Student: The target is ferrous iron transport protein A from Allomuricauda: MATVADLTQGQKGIIKDFAEHVLPIKLLELGCLPGNSIELIQVAPLNDPIYINLSGSHIAIRRSLAELIELDIIEETQAL

The starting nanobody, numbered sequentially along its chain, is: QVQLAESGGGLVQPGGSLRLSCSASGGDFDDLSFGWYRQAPGKQRELVASIEDGYTGYTNYADSVKGRFTISRDNVEKRVYLEMNNLKPEDTAVYYCNAFDIMDEYWGQGTQVTVSS

Backbone model:
Amino acid sequence: MATVADLTQGQKGIIKDFAEHVLPIKLLELGCLPGNSIELIQVAPLNDPIYINLSGSHIAIRRSLAELIELDIIEETQAL
Amino acid sequence: QVQLAESGGGLVQPGGSLRLSCSASGGDFDDLSFGWYRQAPGKQRELVASIEDGYTGYTNYADSVKGRFTISRDNVEKRVYLEMNNLKPEDTAVYYCNAFDIMDEYWGQGTQVTVSS
């Protein structure tokens, strides 16, 4: 099972599932919903937080929260 | 703008307890995610415990402190706490309060905790 915490810099994934009552409401409002995309922009020097592009918004989240967001990771060679 | 101030550090014997407090001013306290980090001399700063916004309250702990430390938040008084029990010499460090507001990260100046007989 892949999560946001499994992305590498520049890698994208499509949100698959998460426990809504655990995620901050601000993430839900910014579009952290199944079917939307997330891209890892970078990881802070202390390996936490991580910086993501969530549907056009650049935000920081803790790695422990990233581990709760299940993704289908998009690979460069992924067939359509 | 969010300003963070830590207090409650000090000298304690092994097996003792301390409660750290972080007061936050500015910003929207309920939307902030908070964490406590620590940095021992000559070591990298590390996350000790975190608590998400005031609505979900999801907490996480480093393995080295699970069962001994408890993070909590008081959304009325706009404070975050770290209750530290059964303290060990290896817990000696400067403890920092940290917060996120989506795009911005904030740090306090730190409070020293020394565990020594």

Tutor: All structures and binding outcomes here are computed predictions, not laboratory measurements.

Student: Where does the D31W, Y55W mutant stand against the starting design?

Tutor: Behind it in predicted binding. The binder's Asp31, in CDR1, forms a salt bridge with target Lys26, while Tyr55 in CDR2 has no steady contact. The mutant cannot be placed reliably, but tryptophan lacks the charge for that bridge, a plausible cost. The start remains the working design.

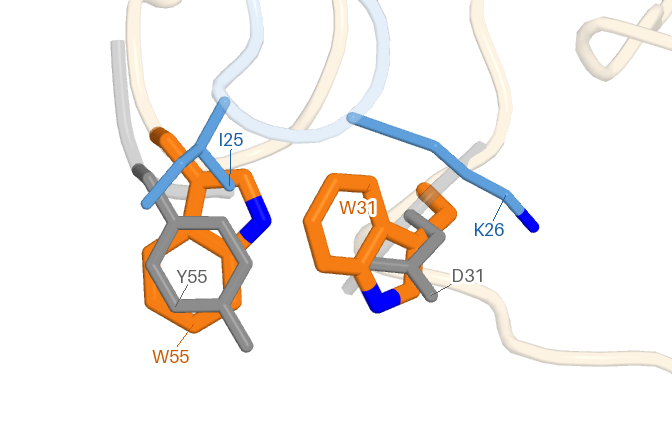
D31W and Y55W near target Ile25 and Lys26, with old side chains gray, new ones orange and target residues blue. Each close-up shows one of several predicted models, with close polar atoms joined by dashes; only those that persist from model to model count as bonds in the text.

Student: After D53N and T56M, how does the binder compare?

Tutor: It is predicted to bind comparably, so neither is kept. In CDR2, Asn53 rests against target Pro24 as aspartate does, suggesting the charge is dispensable. Met56 trades threonine's contact with target Val22 for a graze of His21, and binder Phe34 loses its backbone hydrogen bond to target Arg62.

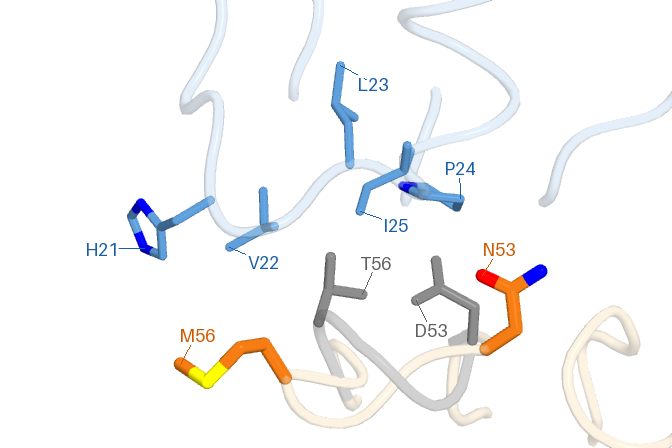
D53N and T56M beside target His21 through Ile25.

Student: How do F34D and D53L look?

Tutor: Poor; predicted binding deteriorates, with no dependable pose. The binder's Phe34 bonds to target Arg62 through its backbone, so its ring may instead support the nanobody's fold, which aspartate would do badly. Leu53's share is unknown.

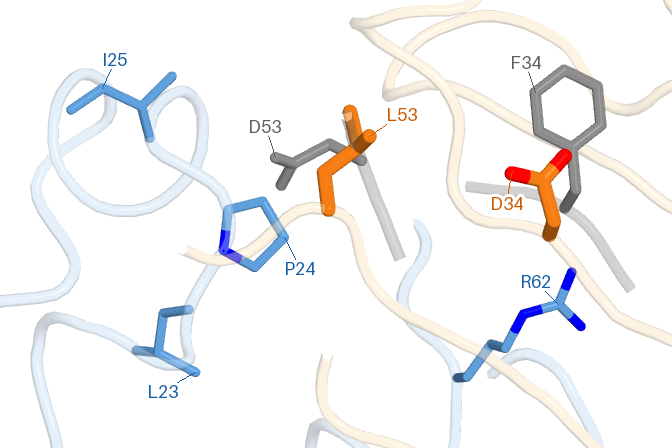
F34D and D53L with target Pro24 and Arg62.

Student: Briefly, F34W with G35A?

Tutor: No real predicted effect, so the working design stays. Both new CDR1 residues only brush target Arg62, and position 34's backbone bond disappears. Binder Ser50 leaves Arg62, while Tyr58 gains target Ser64.

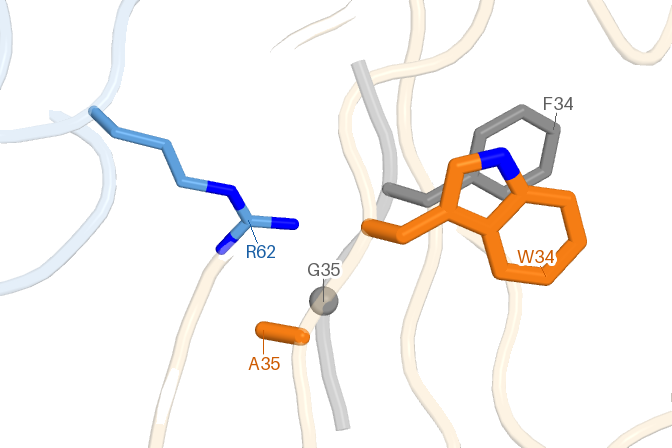
F34W and G35A near target Arg62.

Student: Would S33T with Y58V bind weaker or stronger?

Tutor: Weaker, the prediction says, and its placement is uncertain. Binder Ser33 hydrogen-bonds to target Arg62, and Tyr58 lies against target Val22 and Leu68. Threonine's extra methyl might crowd the first site, or valine might fall short of the second.

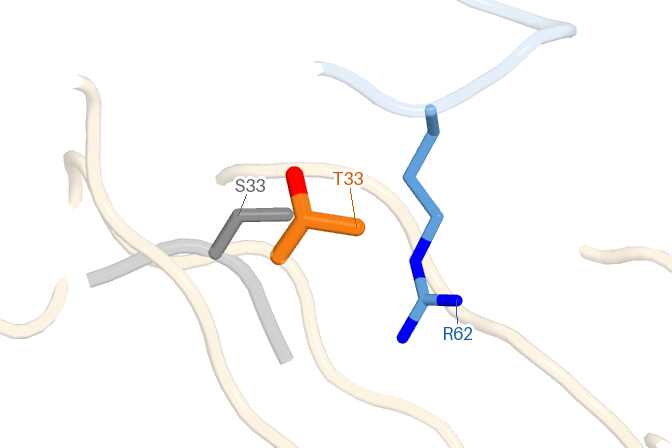
S33T beside target Arg62.

Student: I claim T56I with F100Y binds better. Do you agree?

Tutor: I disagree; it is predicted to bind worse, without a trustworthy pose. Binder Thr56 meets target Val22, and Phe100 in CDR3 sits against target Pro49, Ala60 and Arg62. An added hydroxyl may fit badly there, though Ile56 could also be responsible.

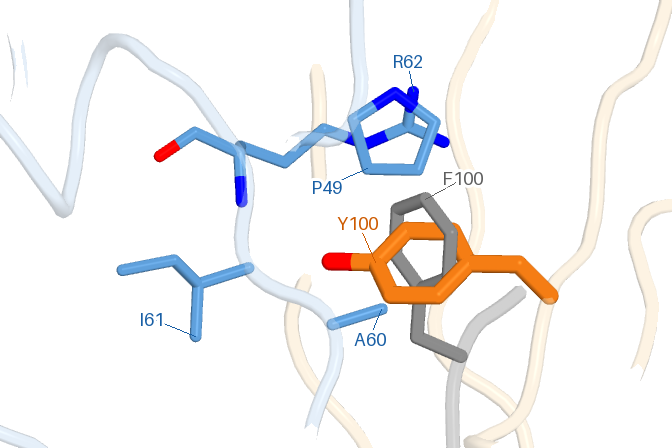
F100Y among target Pro49, Ala60, Ile61 and Arg62.

Student: Where does S33W with I102F stand?

Tutor: Behind the working design in the prediction, with no settled pose. Tryptophan removes the binder's Ser33 hydroxyl beside target Arg62. Binder Ile102 contacts target Lys26, Leu30 and Ile59 and bonds backbone to backbone with Ala60; phenylalanine's effect there cannot be separated out.

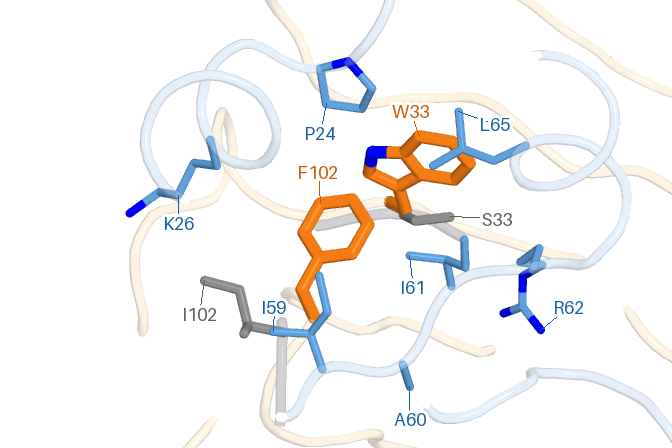
S33W and I102F with target Lys26, Ile59, Ala60 and Arg62.

Student: And following F34Y and Y58W?

Tutor: It is expected to bind worse. Both enlarge binder aromatics, one beside target Arg62 and one against Val22 and Leu68. With no reliable arrangement to inspect, the cause stays open.

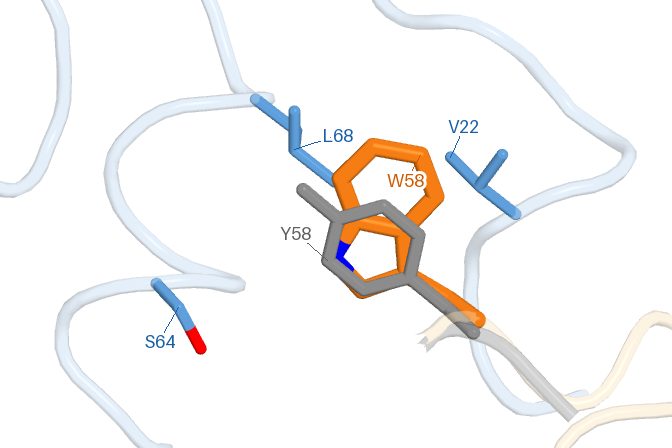
Y58W near target Val22, Ser64 and Leu68.

Student: How do F100L and E105Q look?

Tutor: Promising: predicted binding improves, and this becomes the working design. Leu100 keeps phenylalanine's partners and adds target Ile61, perhaps because a flexible, branched side chain fits more closely. Gln105 settles against target Pro49, which glutamate only skims. Binder Gln44 and Glu52 gain target Leu46 and Leu65 respectively, while Phe34 and Ser50 loosen from Arg62. Either mutation could supply the benefit.

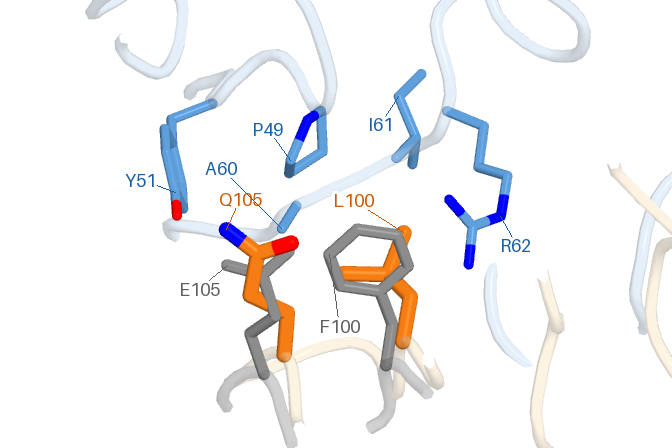
F100L and E105Q with target Pro49, Tyr51, Ile61 and Arg62.

Student: In brief, S33A with D101P?

Tutor: It greatly impairs predicted binding, leaving no credible pose. Alanine lacks serine's hydroxyl for bonding to target Arg62. Binder Asp101 hardly meets target Ala60, but proline there could distort CDR3.

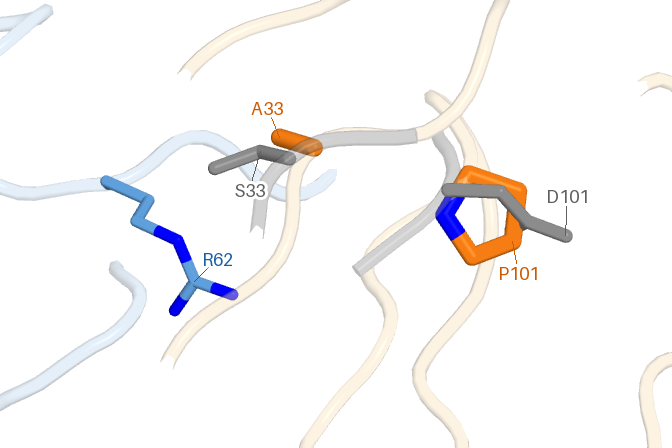
S33A and D101P near target Arg62.

Student: Is S33W with Q105V weaker or stronger?

Tutor: Much weaker, most likely, and the prediction cannot position it. The binder again loses its small hydrogen-bonding residue at target Arg62, and also the glutamine against target Pro49. Ser33 looks sensitive, although it never changes alone.

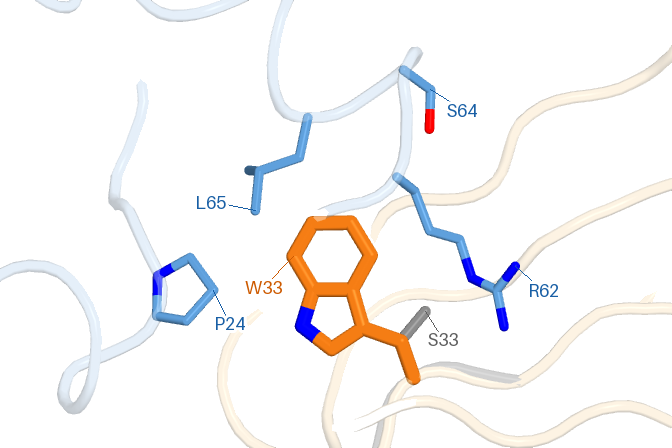
S33W, laid onto the earlier design's pose, near target Pro24, Arg62, Ser64 and Leu65.

Student: Suppose I say L100A with D101N is an improvement?

Tutor: I disagree; predicted binding is far worse and the pose unresolved. Alanine probably cannot fill Leu100's place among target Pro49, Ala60, Ile61 and Arg62. Asn101 also removes a charge from CDR3, with unknown effect.

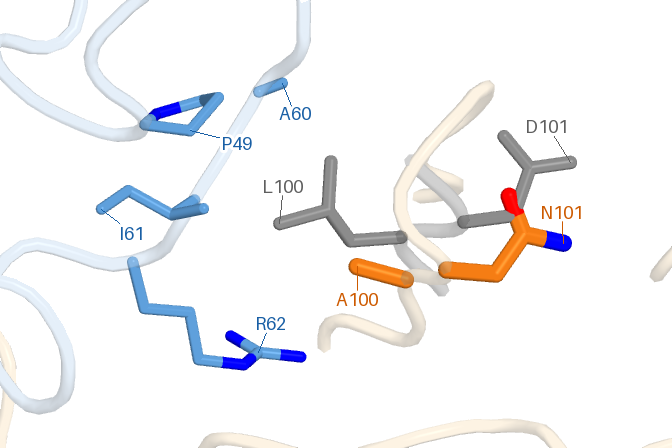
L100A and D101N by target Pro49, Ala60, Ile61 and Arg62.

Student: Where does N98D with I102W stand?

Tutor: Far ahead in predicted binding, so both are carried forward. Asp98 turns asparagine's hydrogen bond with target Arg62 into a salt bridge. In the working design, Ile102 lies against target Ile59; tryptophan also reaches Pro24, Lys26, Leu27 and Ile61, keeping the backbone bond to Ala60. Charge pairing and broader nonpolar burial plausibly both help. Binder Ser50 and Tyr58 pick up target Arg62 and Ser64 respectively, though Tyr37 loses its bond to target Asp48.

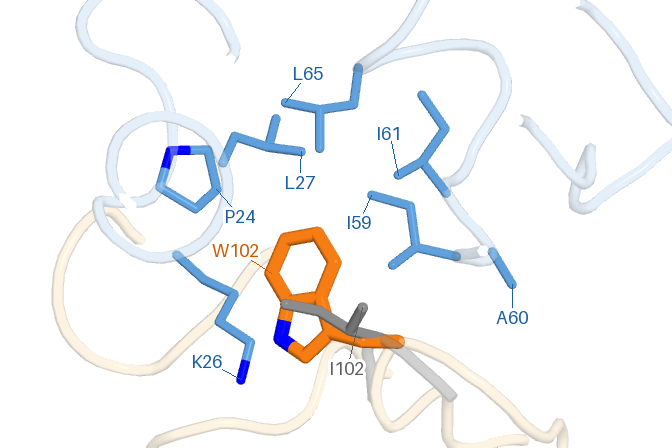
I102W among target Pro24, Lys26, Leu27, Ile59, Ala60 and Ile61.

Student: How does the binder compare after D98L and L100P?

Tutor: It is predicted to bind far worse, with no convincing placement. Leu98 cannot pair with target Arg62's charge, and proline at 100 would shorten the reach toward target Pro49 and Ile61 while constraining the loop.

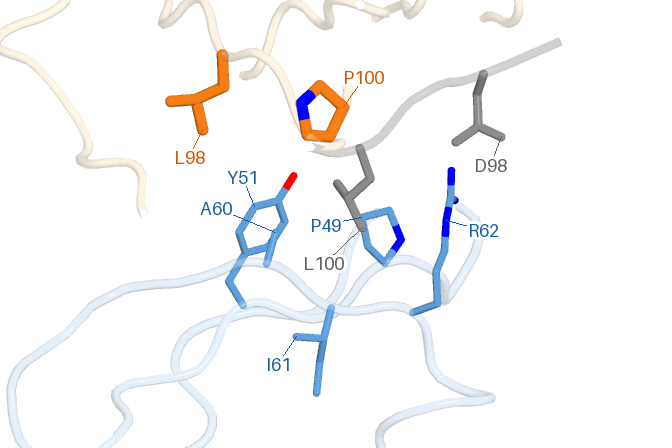
D98L and L100P with target Pro49, Ile61 and Arg62.

Student: What is the outlook for Y58H with M103G?

Tutor: Poor; modelled binding declines. Binder Tyr58 leans on target Ser64 and Leu68, whereas the smaller histidine just grazes Leu68. Position 103 scarcely meets target Tyr51 and Ala60 either way, but glycine might loosen CDR3, and binder Leu100 does lose Ala60.

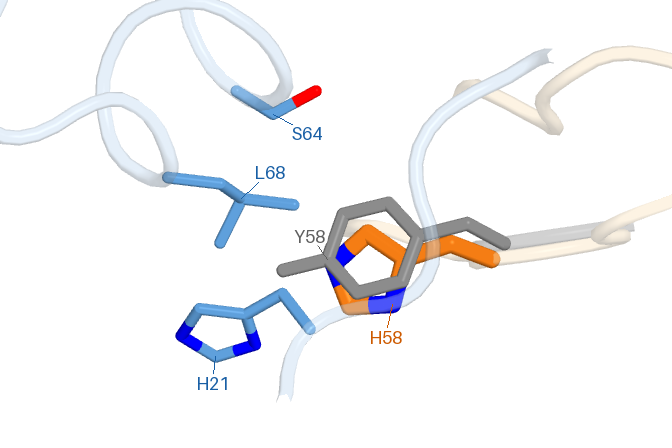
Y58H near target His21, Ser64 and Leu68.

Student: Briefly, S33Y and A99G?

Tutor: They sharply impair predicted binding. Tyr33 lies against target Pro24, and serine's hydrogen bonds to Arg62 vanish, probably a bad trade. Gly99 gives up alanine's faint contact with Arg62, and binder Tyr58 loses target Ser64.

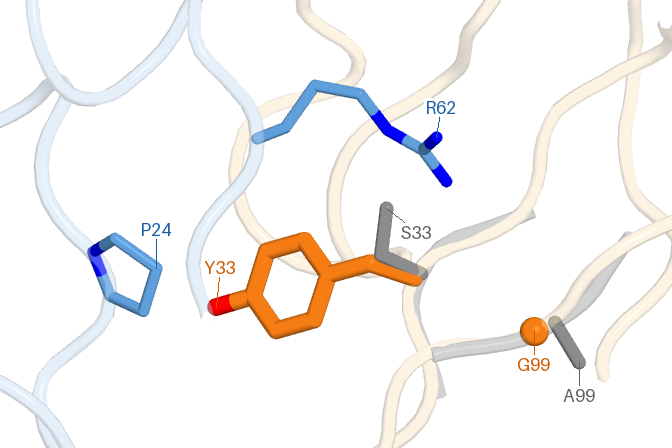
S33Y and A99G with target Pro24 and Arg62.

Student: Would E52L with Y58G be weaker or stronger?

Tutor: Weaker, by prediction. Binder position 52 moves from target Leu65 to Arg62, and glycine leaves nothing to cover target Ser64 and Leu68. Binder Thr56 gains target Pro24, apparently without compensating.

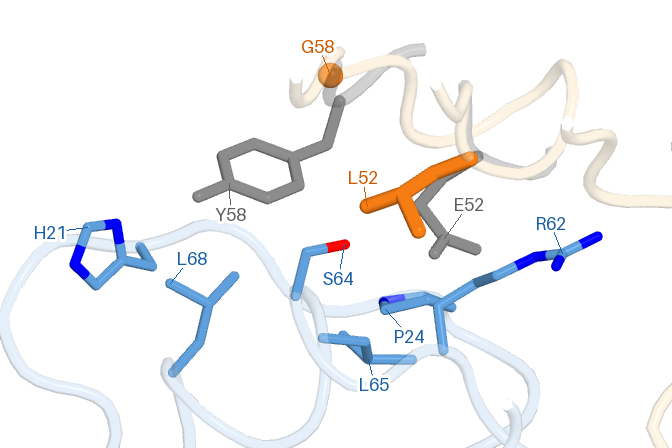
E52L and Y58G near target Arg62, Ser64, Leu65 and Leu68.

Student: My claim is that D53V with Y55D binds better. Agreed?

Tutor: Agreed, it is predicted to, and it becomes the working design. Val53 meets target Pro24 as aspartate does, position 55 still has no stable partner, and binder Ser50 leaves target Arg62. The contacts don't explain the gain. Valine may suit proline's nonpolar ring, but the earlier mutant with Leu53 and Asp34 fares worse, so that is tentative.

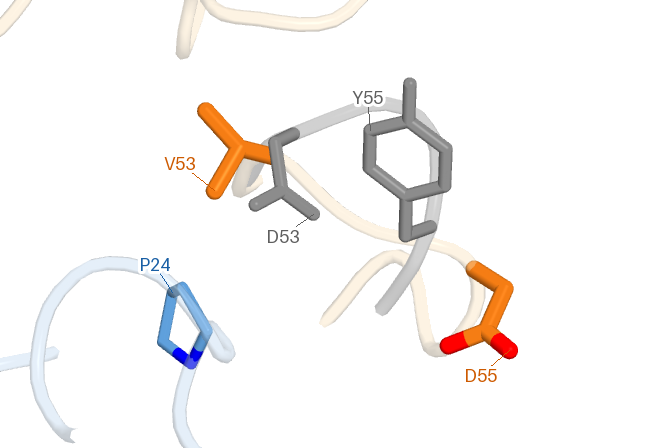
D53V and Y55D near target Pro24.

Student: Where does F34Q with W102Y stand?

Tutor: Behind in predicted binding, so it is dropped. Position 34 only brushes target Arg62 either way. Tyr102 keeps target Lys26 and the Ala60 backbone bond and meets Ile59, but loses Pro24, Leu27 and Ile61. The smaller ring probably covers too little, despite binder Tyr37, Ser50 and Gln105 regaining contacts.

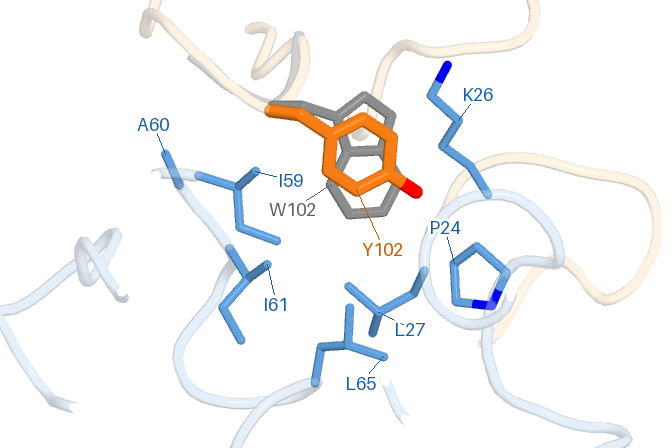
W102Y among target Pro24, Lys26, Leu27, Ile59, Ala60 and Ile61.

Student: Which design is best overall?

Tutor: The one carrying D53V, Y55D, N98D, F100L, I102W and E105Q. Its predicted binding is far better than the start's, and its modelled interface is confident: QVQLAESGGGLVQPGGSLRLSCSASGGDFDDLSFGWYRQAPGKQRELVASIEVGDTGYTNYADSVKGRFTISRDNVEKRVYLEMNNLKPEDTAVYYCDALDWMDQYWGQGTQVTVSS

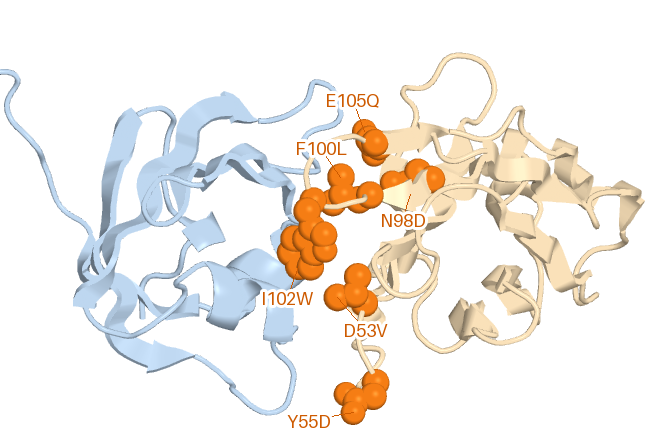
The final complex, with the target pale blue, the binder pale orange and changed side chains as orange spheres.

Student: What does this target want from a binder?

Tutor: The predictions favor a small hydrogen-bonding serine at binder position 33 and a negative aspartate at 98, both engaging target Arg62. They favor leucine at 100 against target Pro49, Ala60, Ile61 and Arg62, and a broad tryptophan at 102 over Pro24, Lys26, Leu27 and Ile61, its backbone bonded to Ala60.

Around that core, they favor binder Tyr58 across target Val22, Ser64 and Leu68, with Val53 on Pro24 and Glu52 on Leu65. The binder's framework also contributes, with Tyr37, Arg45 and Trp107 around target Leu46.

They disfavor replacing Ser33 or Tyr58, removing the charge at 98, trading Leu100 for alanine or Trp102 for tyrosine, and putting proline at 100 or 101. Since every mutant combines two mutations, each single-residue preference remains an inference.